Q: The target is a bacterial 1,4-alpha-glucan branching enzyme, or possibly one domain of it: MTSLSKKTKDHEEIKNWAEQRDGKPAQVANTSAKKETGILRIDFPPYDPEKLEEISWDDFFKKFDAENLVFLYQDETSEGGTSYFNKFIYEEDDE

The starting binder is an antibody Fv: VH: QVQLVQSGAEVKKPGASVKVSCKAFGYTFTDSPIHWVRQAPGQGLEWVGWIDPKDGKTNYAQKFQGRVTMTRDTSISTAYMELSRLRSDDTAVYYCARFDAFSGSLDIWGQGTMVTVSS VL: DIQMTQSPSSVSASVGDRVTIACRASESIEYALNWYQQRPGKAPQLLIYAADELQSGVPSRFSGSGSGTDFTLTINSLQPEDFATYYCQQSYKLPLTFGGGTKLEIK

The two are predicted to dock like this:
Amino acid sequence: MTSLSKKTKDHEEIKNWAEQRDGKPAQVANTSAKKETGILRIDFPPYDPEKLEEISWDDFFKKFDAENLVFLYQDETSEGGTSYFNKFIYEEDDE
Amino acid sequence: QVQLVQSGAEVKKPGASVKVSCKAFGYTFTDSPIHWVRQAPGQGLEWVGWIDPKDGKTNYAQKFQGRVTMTRDTSISTAYMELSRLRSDDTAVYYCARFDAFSGSLDIWGQGTMVTVSS
Amino acid sequence: DIQMTQSPSSVSASVGDRVTIACRASESIEYALNWYQQRPGKAPQLLIYAADELQSGVPSRFSGSGSGTDFTLTINSLQPEDFATYYCQQSYKLPLTFGGGTKLEIK
């Protein structure tokens, strides 16, 4: 099964997976509040700052932990190529 | 602008073969697999198979194994699907579509090629 | 092969209505579920990928939900251009398979 997803809360695992794909920590534009990070995404090339705003990994993981999220991701597609599939799932929904 | 442009409609007799082309524009052809999907008149969508333009590897739906051949010519960014031993129930619109690894989906579709098989 | 079952096969609705379309997979496909819109005489167009992610350029009145085996496409406040056939499709493993389609007609 070449498209099996993996789940993690480990910050280094998420960072490494993203950076191996030139991914950057980001938030959906216009979703942040006063000093509060908005909706989390990983932003891949070609980057579009009108849609996704780069944030620090520090702010990313602060929000990730505060929302009790789990990162769902794939290494390879069903065709065997590099996958960029990822989702943020609330841990209570993961059960 | 990213697009896939297919060859024109074909009318064939039972037992003949048809070869449909699909030319890619606006992206690097070898970066994404090309899938072929067909739709008989008034019917749903049926997956035929895919080709990886980088190395030419293919995977065909079992129903078409032995009758379909998918190829590509990377010098002109073009994929091909050839279906042999045509029968009337092969009458359909044949689409090519790009598989996008980011979305895990068929994000760009050609306009379709009508293949009509009639006696 | 993973079988995809869509319901209903057709629905009649008015502009402004809210419509839901269901898609069920014969085994878990996790989040690998896509929705396509096909207008008469046109190629399908991607609406939603990964169960609930809206494709660029798709209006926010479209939304998707679900995971595992049960998925839903919701269209809020139908517009005239939304009258089309909708297909779900799994990309969890080969062969790729589609639901039978749901034809959305104007009442």

What does the site look like?

A: It combines target strand residues, including Leu72, Lys87 and Ile89, with loops that include Ser3 to Ser5, Gln74, Thr77 to Glu79, Tyr84 and Phe85. Numbering runs sequentially along each chain, and residues called heavy or light are the antibody's. All structures and outcomes here are computed, with nothing measured in the lab.

Q: With the start as the reference, what comes of arginine in place of heavy Ala101 plus aspartate in place of light Glu30?

A: Predicted binding is essentially unchanged. Neither the start nor this variant can be placed reliably on the target, so there are no contacts to compare.

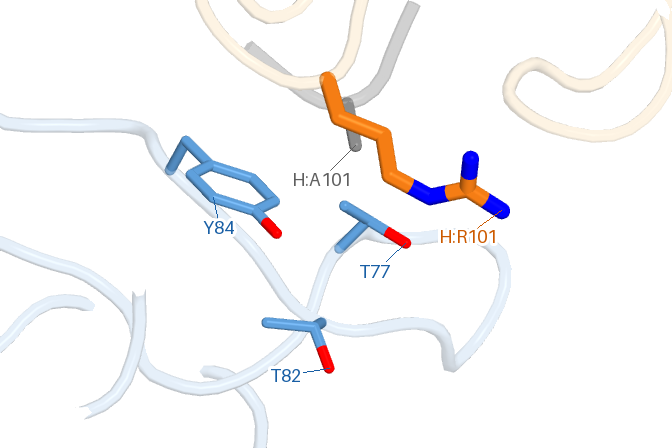
Arginine (orange) in place of heavy Ala101 (gray), with target Thr77, Thr82 and Tyr84 in blue. The close-ups each come from a single predicted structure, whose polar contacts are dashed; the text counts only contacts that most of the models share.

Q: What about arginine in place of heavy His35?

A: Computed binding goes down. Arginine brings length and positive charge to CDR-H1, but the binding geometry is too uncertain to show a cause.

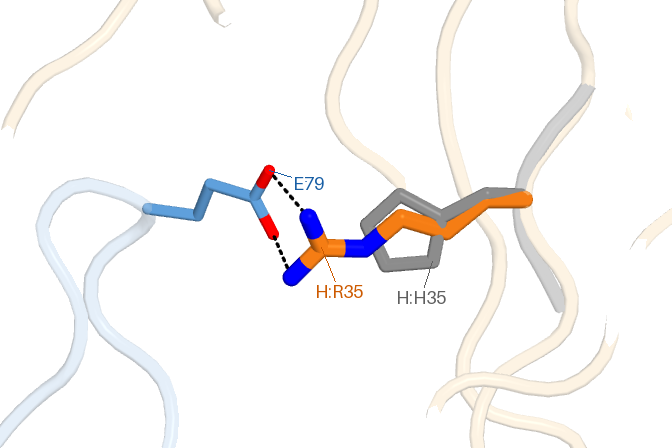
Arginine in place of heavy His35 near target Glu79, with the old binder overlaid on the new pose.

Q: And aspartate in place of heavy Ala101?

A: This variant is a poorer predicted binder. It adds negative charge to CDR-H3, though no dependable contacts explain the loss.

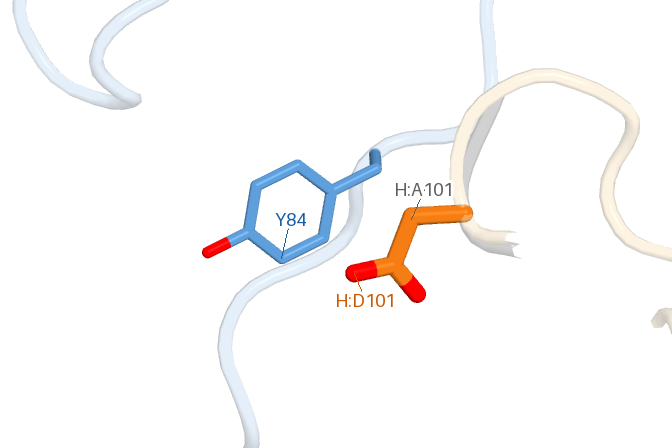
Aspartate in place of heavy Ala101 near target Tyr84, with the old binder overlaid on the new pose.

Q: How does tryptophan in place of heavy Phe99 fare?

A: Predicted affinity falls. The larger ring may be hard to fit in CDR-H3, but without a settled structure that is a guess.

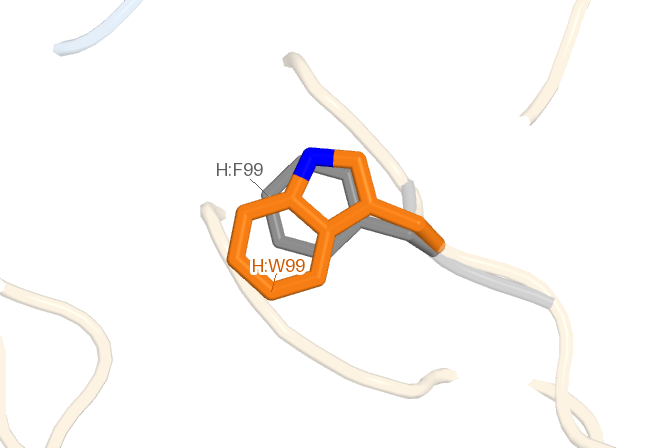
Tryptophan in place of heavy Phe99, with the old binder overlaid on the new pose.

Q: What does glutamate in place of light Asp52 do?

A: Predicted binding is reduced. This CDR-L2 side chain keeps its charge and grows by one carbon, so reach may matter, although its partners remain unclear.

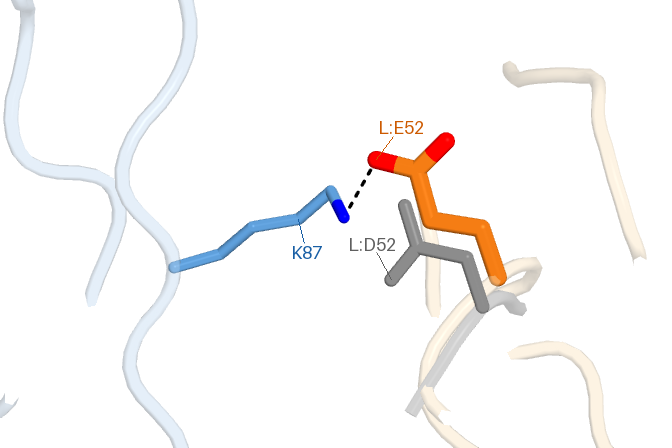
Glutamate in place of light Asp52, with target Lys87.

Q: And asparagine in place of heavy Phe99?

A: Computed binding stays about level. Losing the ring has little apparent cost while the antibody lacks a well-defined position on the target.

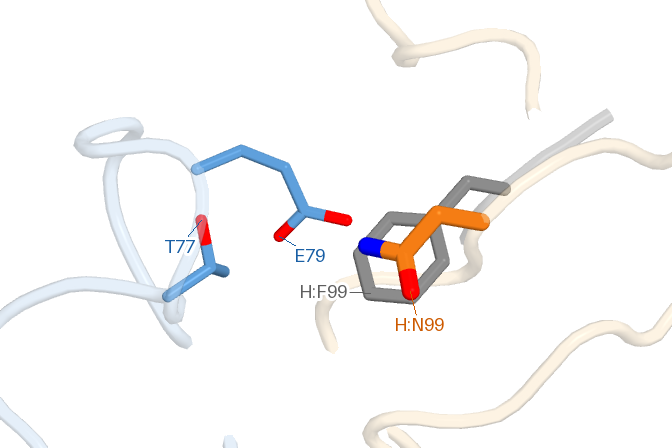
Asparagine in place of heavy Phe99, with target Thr77 and Glu79.

Q: What about aspartate in place of light Glu30 together with phenylalanine in place of light Tyr92?

A: Predicted affinity hardly moves, so the start remains the reference. Contacts can be read in this variant: light Asp30 grazes target Ser5, while light Phe92 rests against target Thr2 and makes a backbone-to-backbone hydrogen bond with target Ser3. They bring no clear advantage.

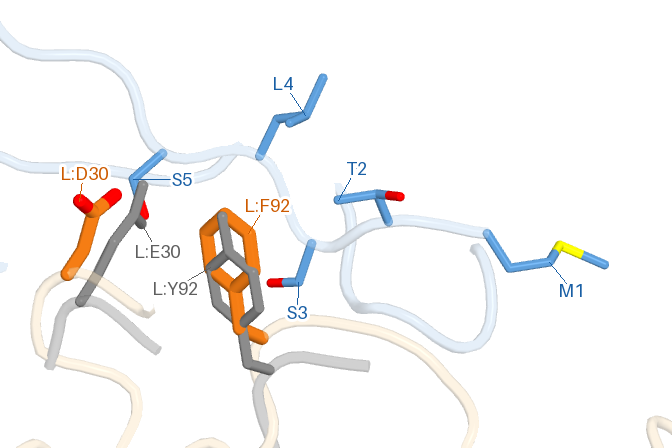
Phenylalanine in place of light Tyr92 and aspartate in place of light Glu30, with target Met1 through Ser5.

Q: How about phenylalanine in place of light Ala32?

A: Predicted affinity rises sharply, and this variant becomes the reference. Where the start has no settled orientation, the new CDR-L1 ring lies against target Ser5, Gln74 and Phe85. It probably fills space that a methyl group cannot, linking separate target loops and giving Phe85 an aromatic partner.

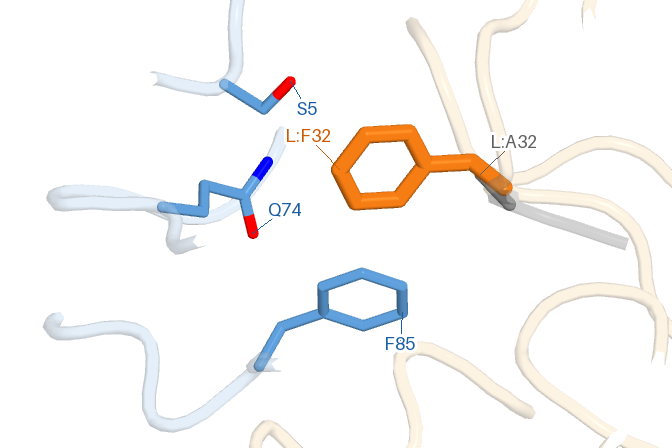
Phenylalanine in place of light Ala32, with target Ser5, Gln74 and Phe85.

Q: On that reference, what does leucine in place of light Tyr92 do?

A: Predicted binding is about the same, and tyrosine stays. Both side chains pack against target Leu4, suggesting that this CDR-L3 contact needs nonpolar surface more than a ring or hydroxyl.

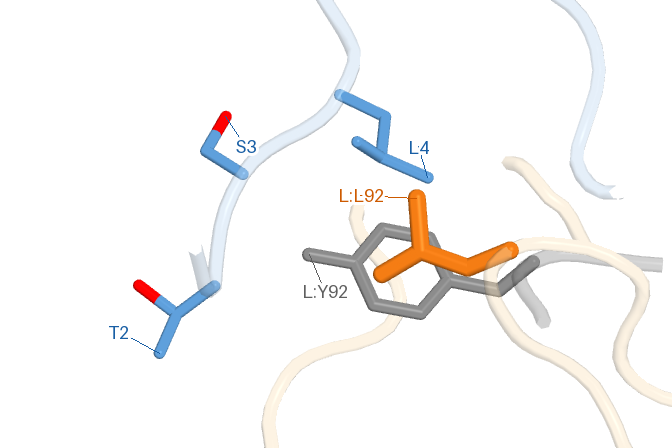
Leucine in place of light Tyr92, with target Thr2, Ser3 and Leu4.

Q: And leucine in place of light Phe32?

A: That substitution is predicted to destabilize the complex. Leucine still meets target Gln74 and Phe85 but misses Ser5, and heavy Ala101 loses its packing against target Tyr84. Being hydrophobic seems insufficient here without the ring's reach and broad face.

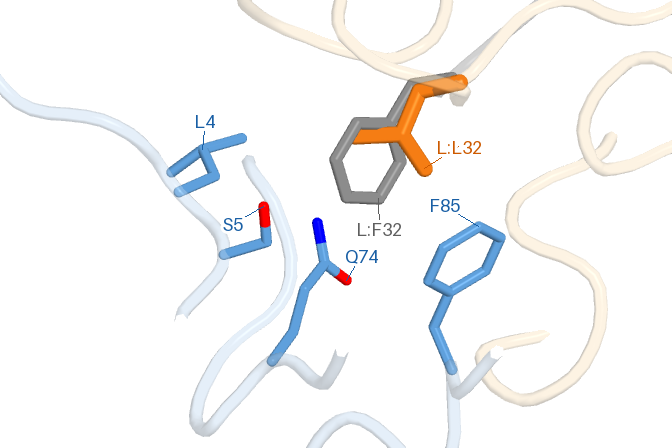
Leucine in place of light Phe32, with target Leu4, Ser5, Gln74 and Phe85.

Q: What follows from threonine in place of light Ser56?

A: Computed binding holds steady, and serine stays. It only brushes target Lys51, and threonine makes no lasting contact, so the position appears peripheral.

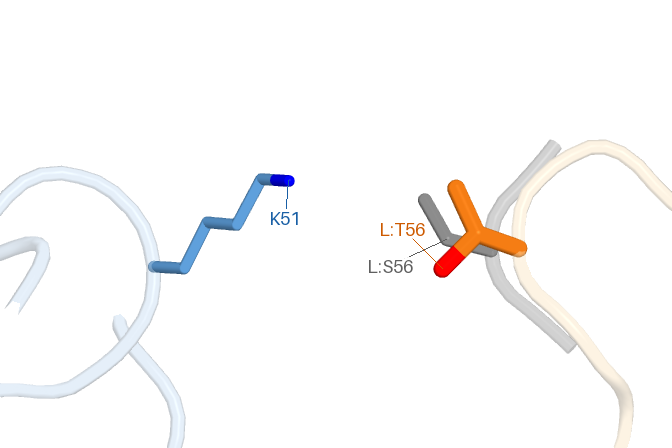
Threonine in place of light Ser56, with target Lys51.

Q: What about histidine in place of heavy Phe99?

A: Predicted binding is reduced. Either ring lies against target Thr77 and Glu79, and heavy Pro33 even gains contact with Glu79, so the contacts do not explain the drop. Polarity alone is a doubtful explanation, since asparagine makes little difference in the starting design.

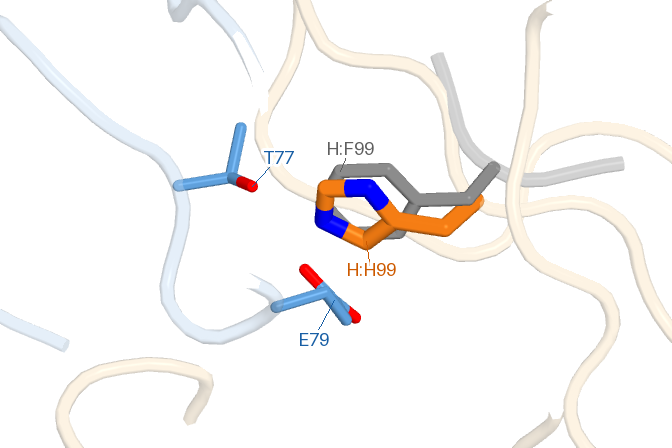
Histidine in place of heavy Phe99, with target Thr77 and Glu79.

Q: And leucine in place of light Ala50?

A: Computed binding goes down steeply. Alanine sits against target Phe85 and Lys87, with its backbone hydrogen-bonded to Lys87, whereas leucine keeps only the Phe85 contact. Heavy Ala101 also loses its backbone hydrogen bonds with target Tyr84 and Phe85, and light Tyr31 comes off target Ile89. A new hydrogen bond from light Ser56 to target Lys51 does not compensate. The extra bulk probably wedges a close-fitting interface apart.

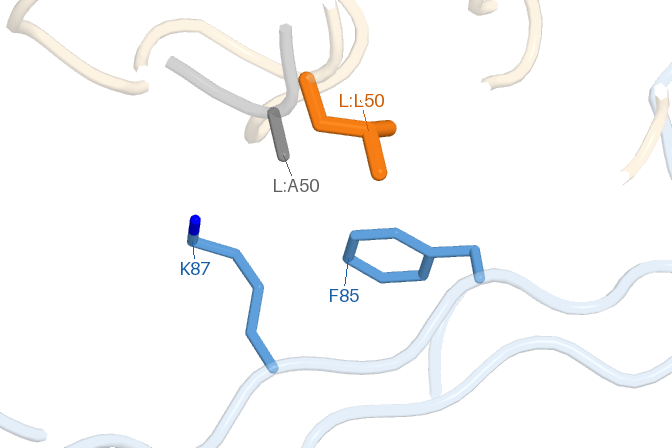
Leucine in place of light Ala50, with target Phe85 and Lys87.

Q: How does glycine in place of heavy Pro33 fare alongside phenylalanine in place of light Leu96?

A: The variant is a better predicted binder and becomes the reference. Heavy Gly33 lightly touches target Glu79, where proline has no consistent contact, and light residue 96 only skims target Ser78 either way. Hydrogen bonds appear between heavy Lys57 and the backbone of target Glu79, and between the backbone of light Ser91 and target Ser78. Meanwhile, heavy His35 stops packing against Glu79, as does light Leu94 against Ser78. This target loop may be settling into a more favorable position, but neither substitution can be credited alone.

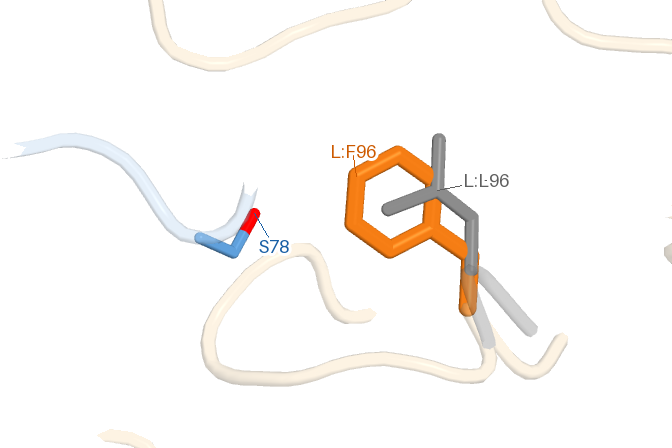
Phenylalanine in place of light Leu96, with target Ser78.

Q: What does alanine in place of heavy Gly104 do?

A: Predicted binding is improved, making this the new reference. Glycine scarcely reaches target Phe85, while alanine packs against it. The added methyl likely fills a small gap and may also stiffen CDR-H3.

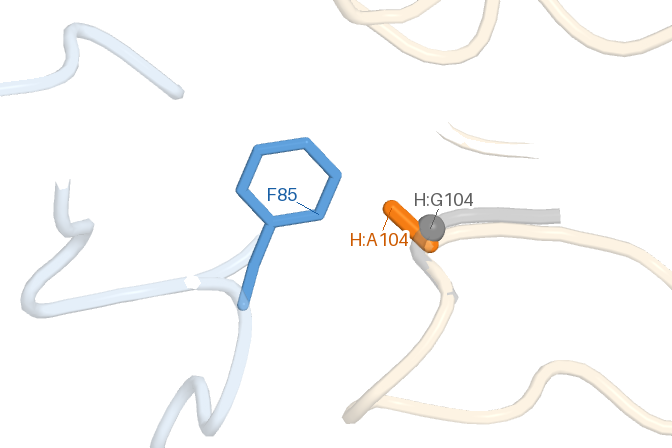
Alanine in place of heavy Gly104, with target Phe85.

Q: And aspartate in place of heavy Ser103?

A: Predicted affinity falls. Both residues make only glancing contact with target Phe85, but heavy Ala101 loses its packing against target Tyr84. A charge beside this aromatic patch may be costly to desolvate, or may shift the loop.

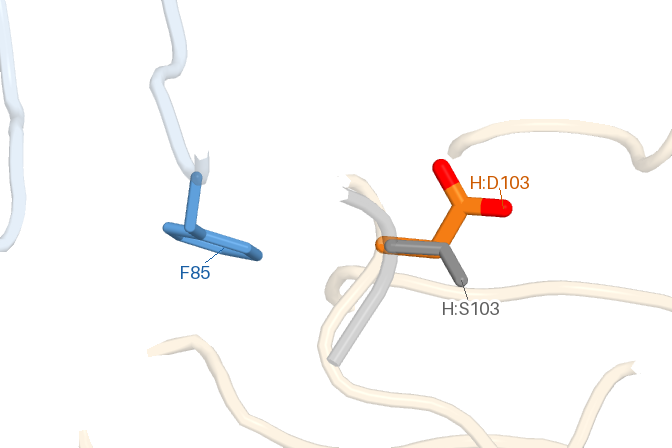
Aspartate in place of heavy Ser103, with target Phe85.

Q: Which design comes out best overall?

A: The one combining phenylalanine in place of light Ala32, phenylalanine in place of light Leu96, glycine in place of heavy Pro33 and alanine in place of heavy Gly104. It is a far better predicted binder than the start, with a confidently modelled interface.

Its sequence is: VH: QVQLVQSGAEVKKPGASVKVSCKAFGYTFTDSGIHWVRQAPGQGLEWVGWIDPKDGKTNYAQKFQGRVTMTRDTSISTAYMELSRLRSDDTAVYYCARFDAFSASLDIWGQGTMVTVSS VL: DIQMTQSPSSVSASVGDRVTIACRASESIEYFLNWYQQRPGKAPQLLIYAADELQSGVPSRFSGSGSGTDFTLTINSLQPEDFATYYCQQSYKLPFTFGGGTKLEIK

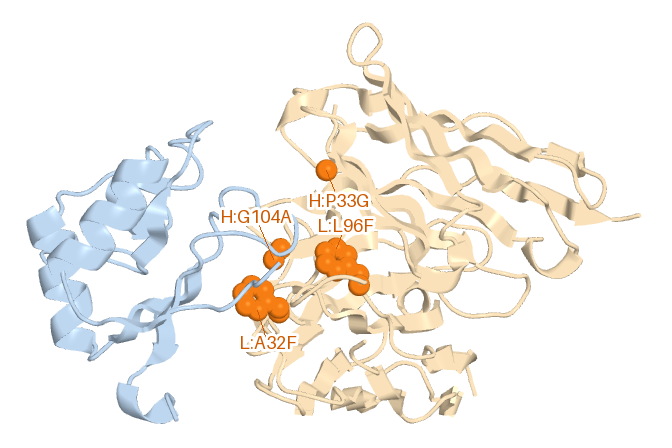
The whole final complex, with the target pale blue, the binder pale orange and side chains that differ from the start as orange spheres.

Q: So what does this target want from a binder?

A: The predictions favor a close fit around target Phe85: an aromatic ring at light 32 and small alanines at light 50 and heavy 104. Next to these, heavy Ala101 pairs its backbone with target Tyr84 and Phe85, and heavy Phe102 lies against target Phe44 and Tyr84.

Polar contacts and further packing surround that core. Light Asp52 and Glu53 form salt bridges with target Lys87, while light Tyr31 covers target Leu72, Lys87 and Ile89. Target Glu79 takes a hydrogen bond from heavy His35 and meets the rings of heavy Trp50 and Phe99, and near that loop heavy Gly33 and light Phe96 are favored as a pair. At the target's N-terminus, light Glu30 hydrogen-bonds to Ser5 and light Tyr92 packs against Leu4, a role leucine can also fill.

Above all, the predictions argue against bulk at light 50. They also disfavor a smaller side chain at light 32, aspartate at heavy 103 and histidine at heavy 99. With less structural support, they disfavor tryptophan at heavy 99, aspartate at heavy 101, arginine at heavy 35 and glutamate at light 52.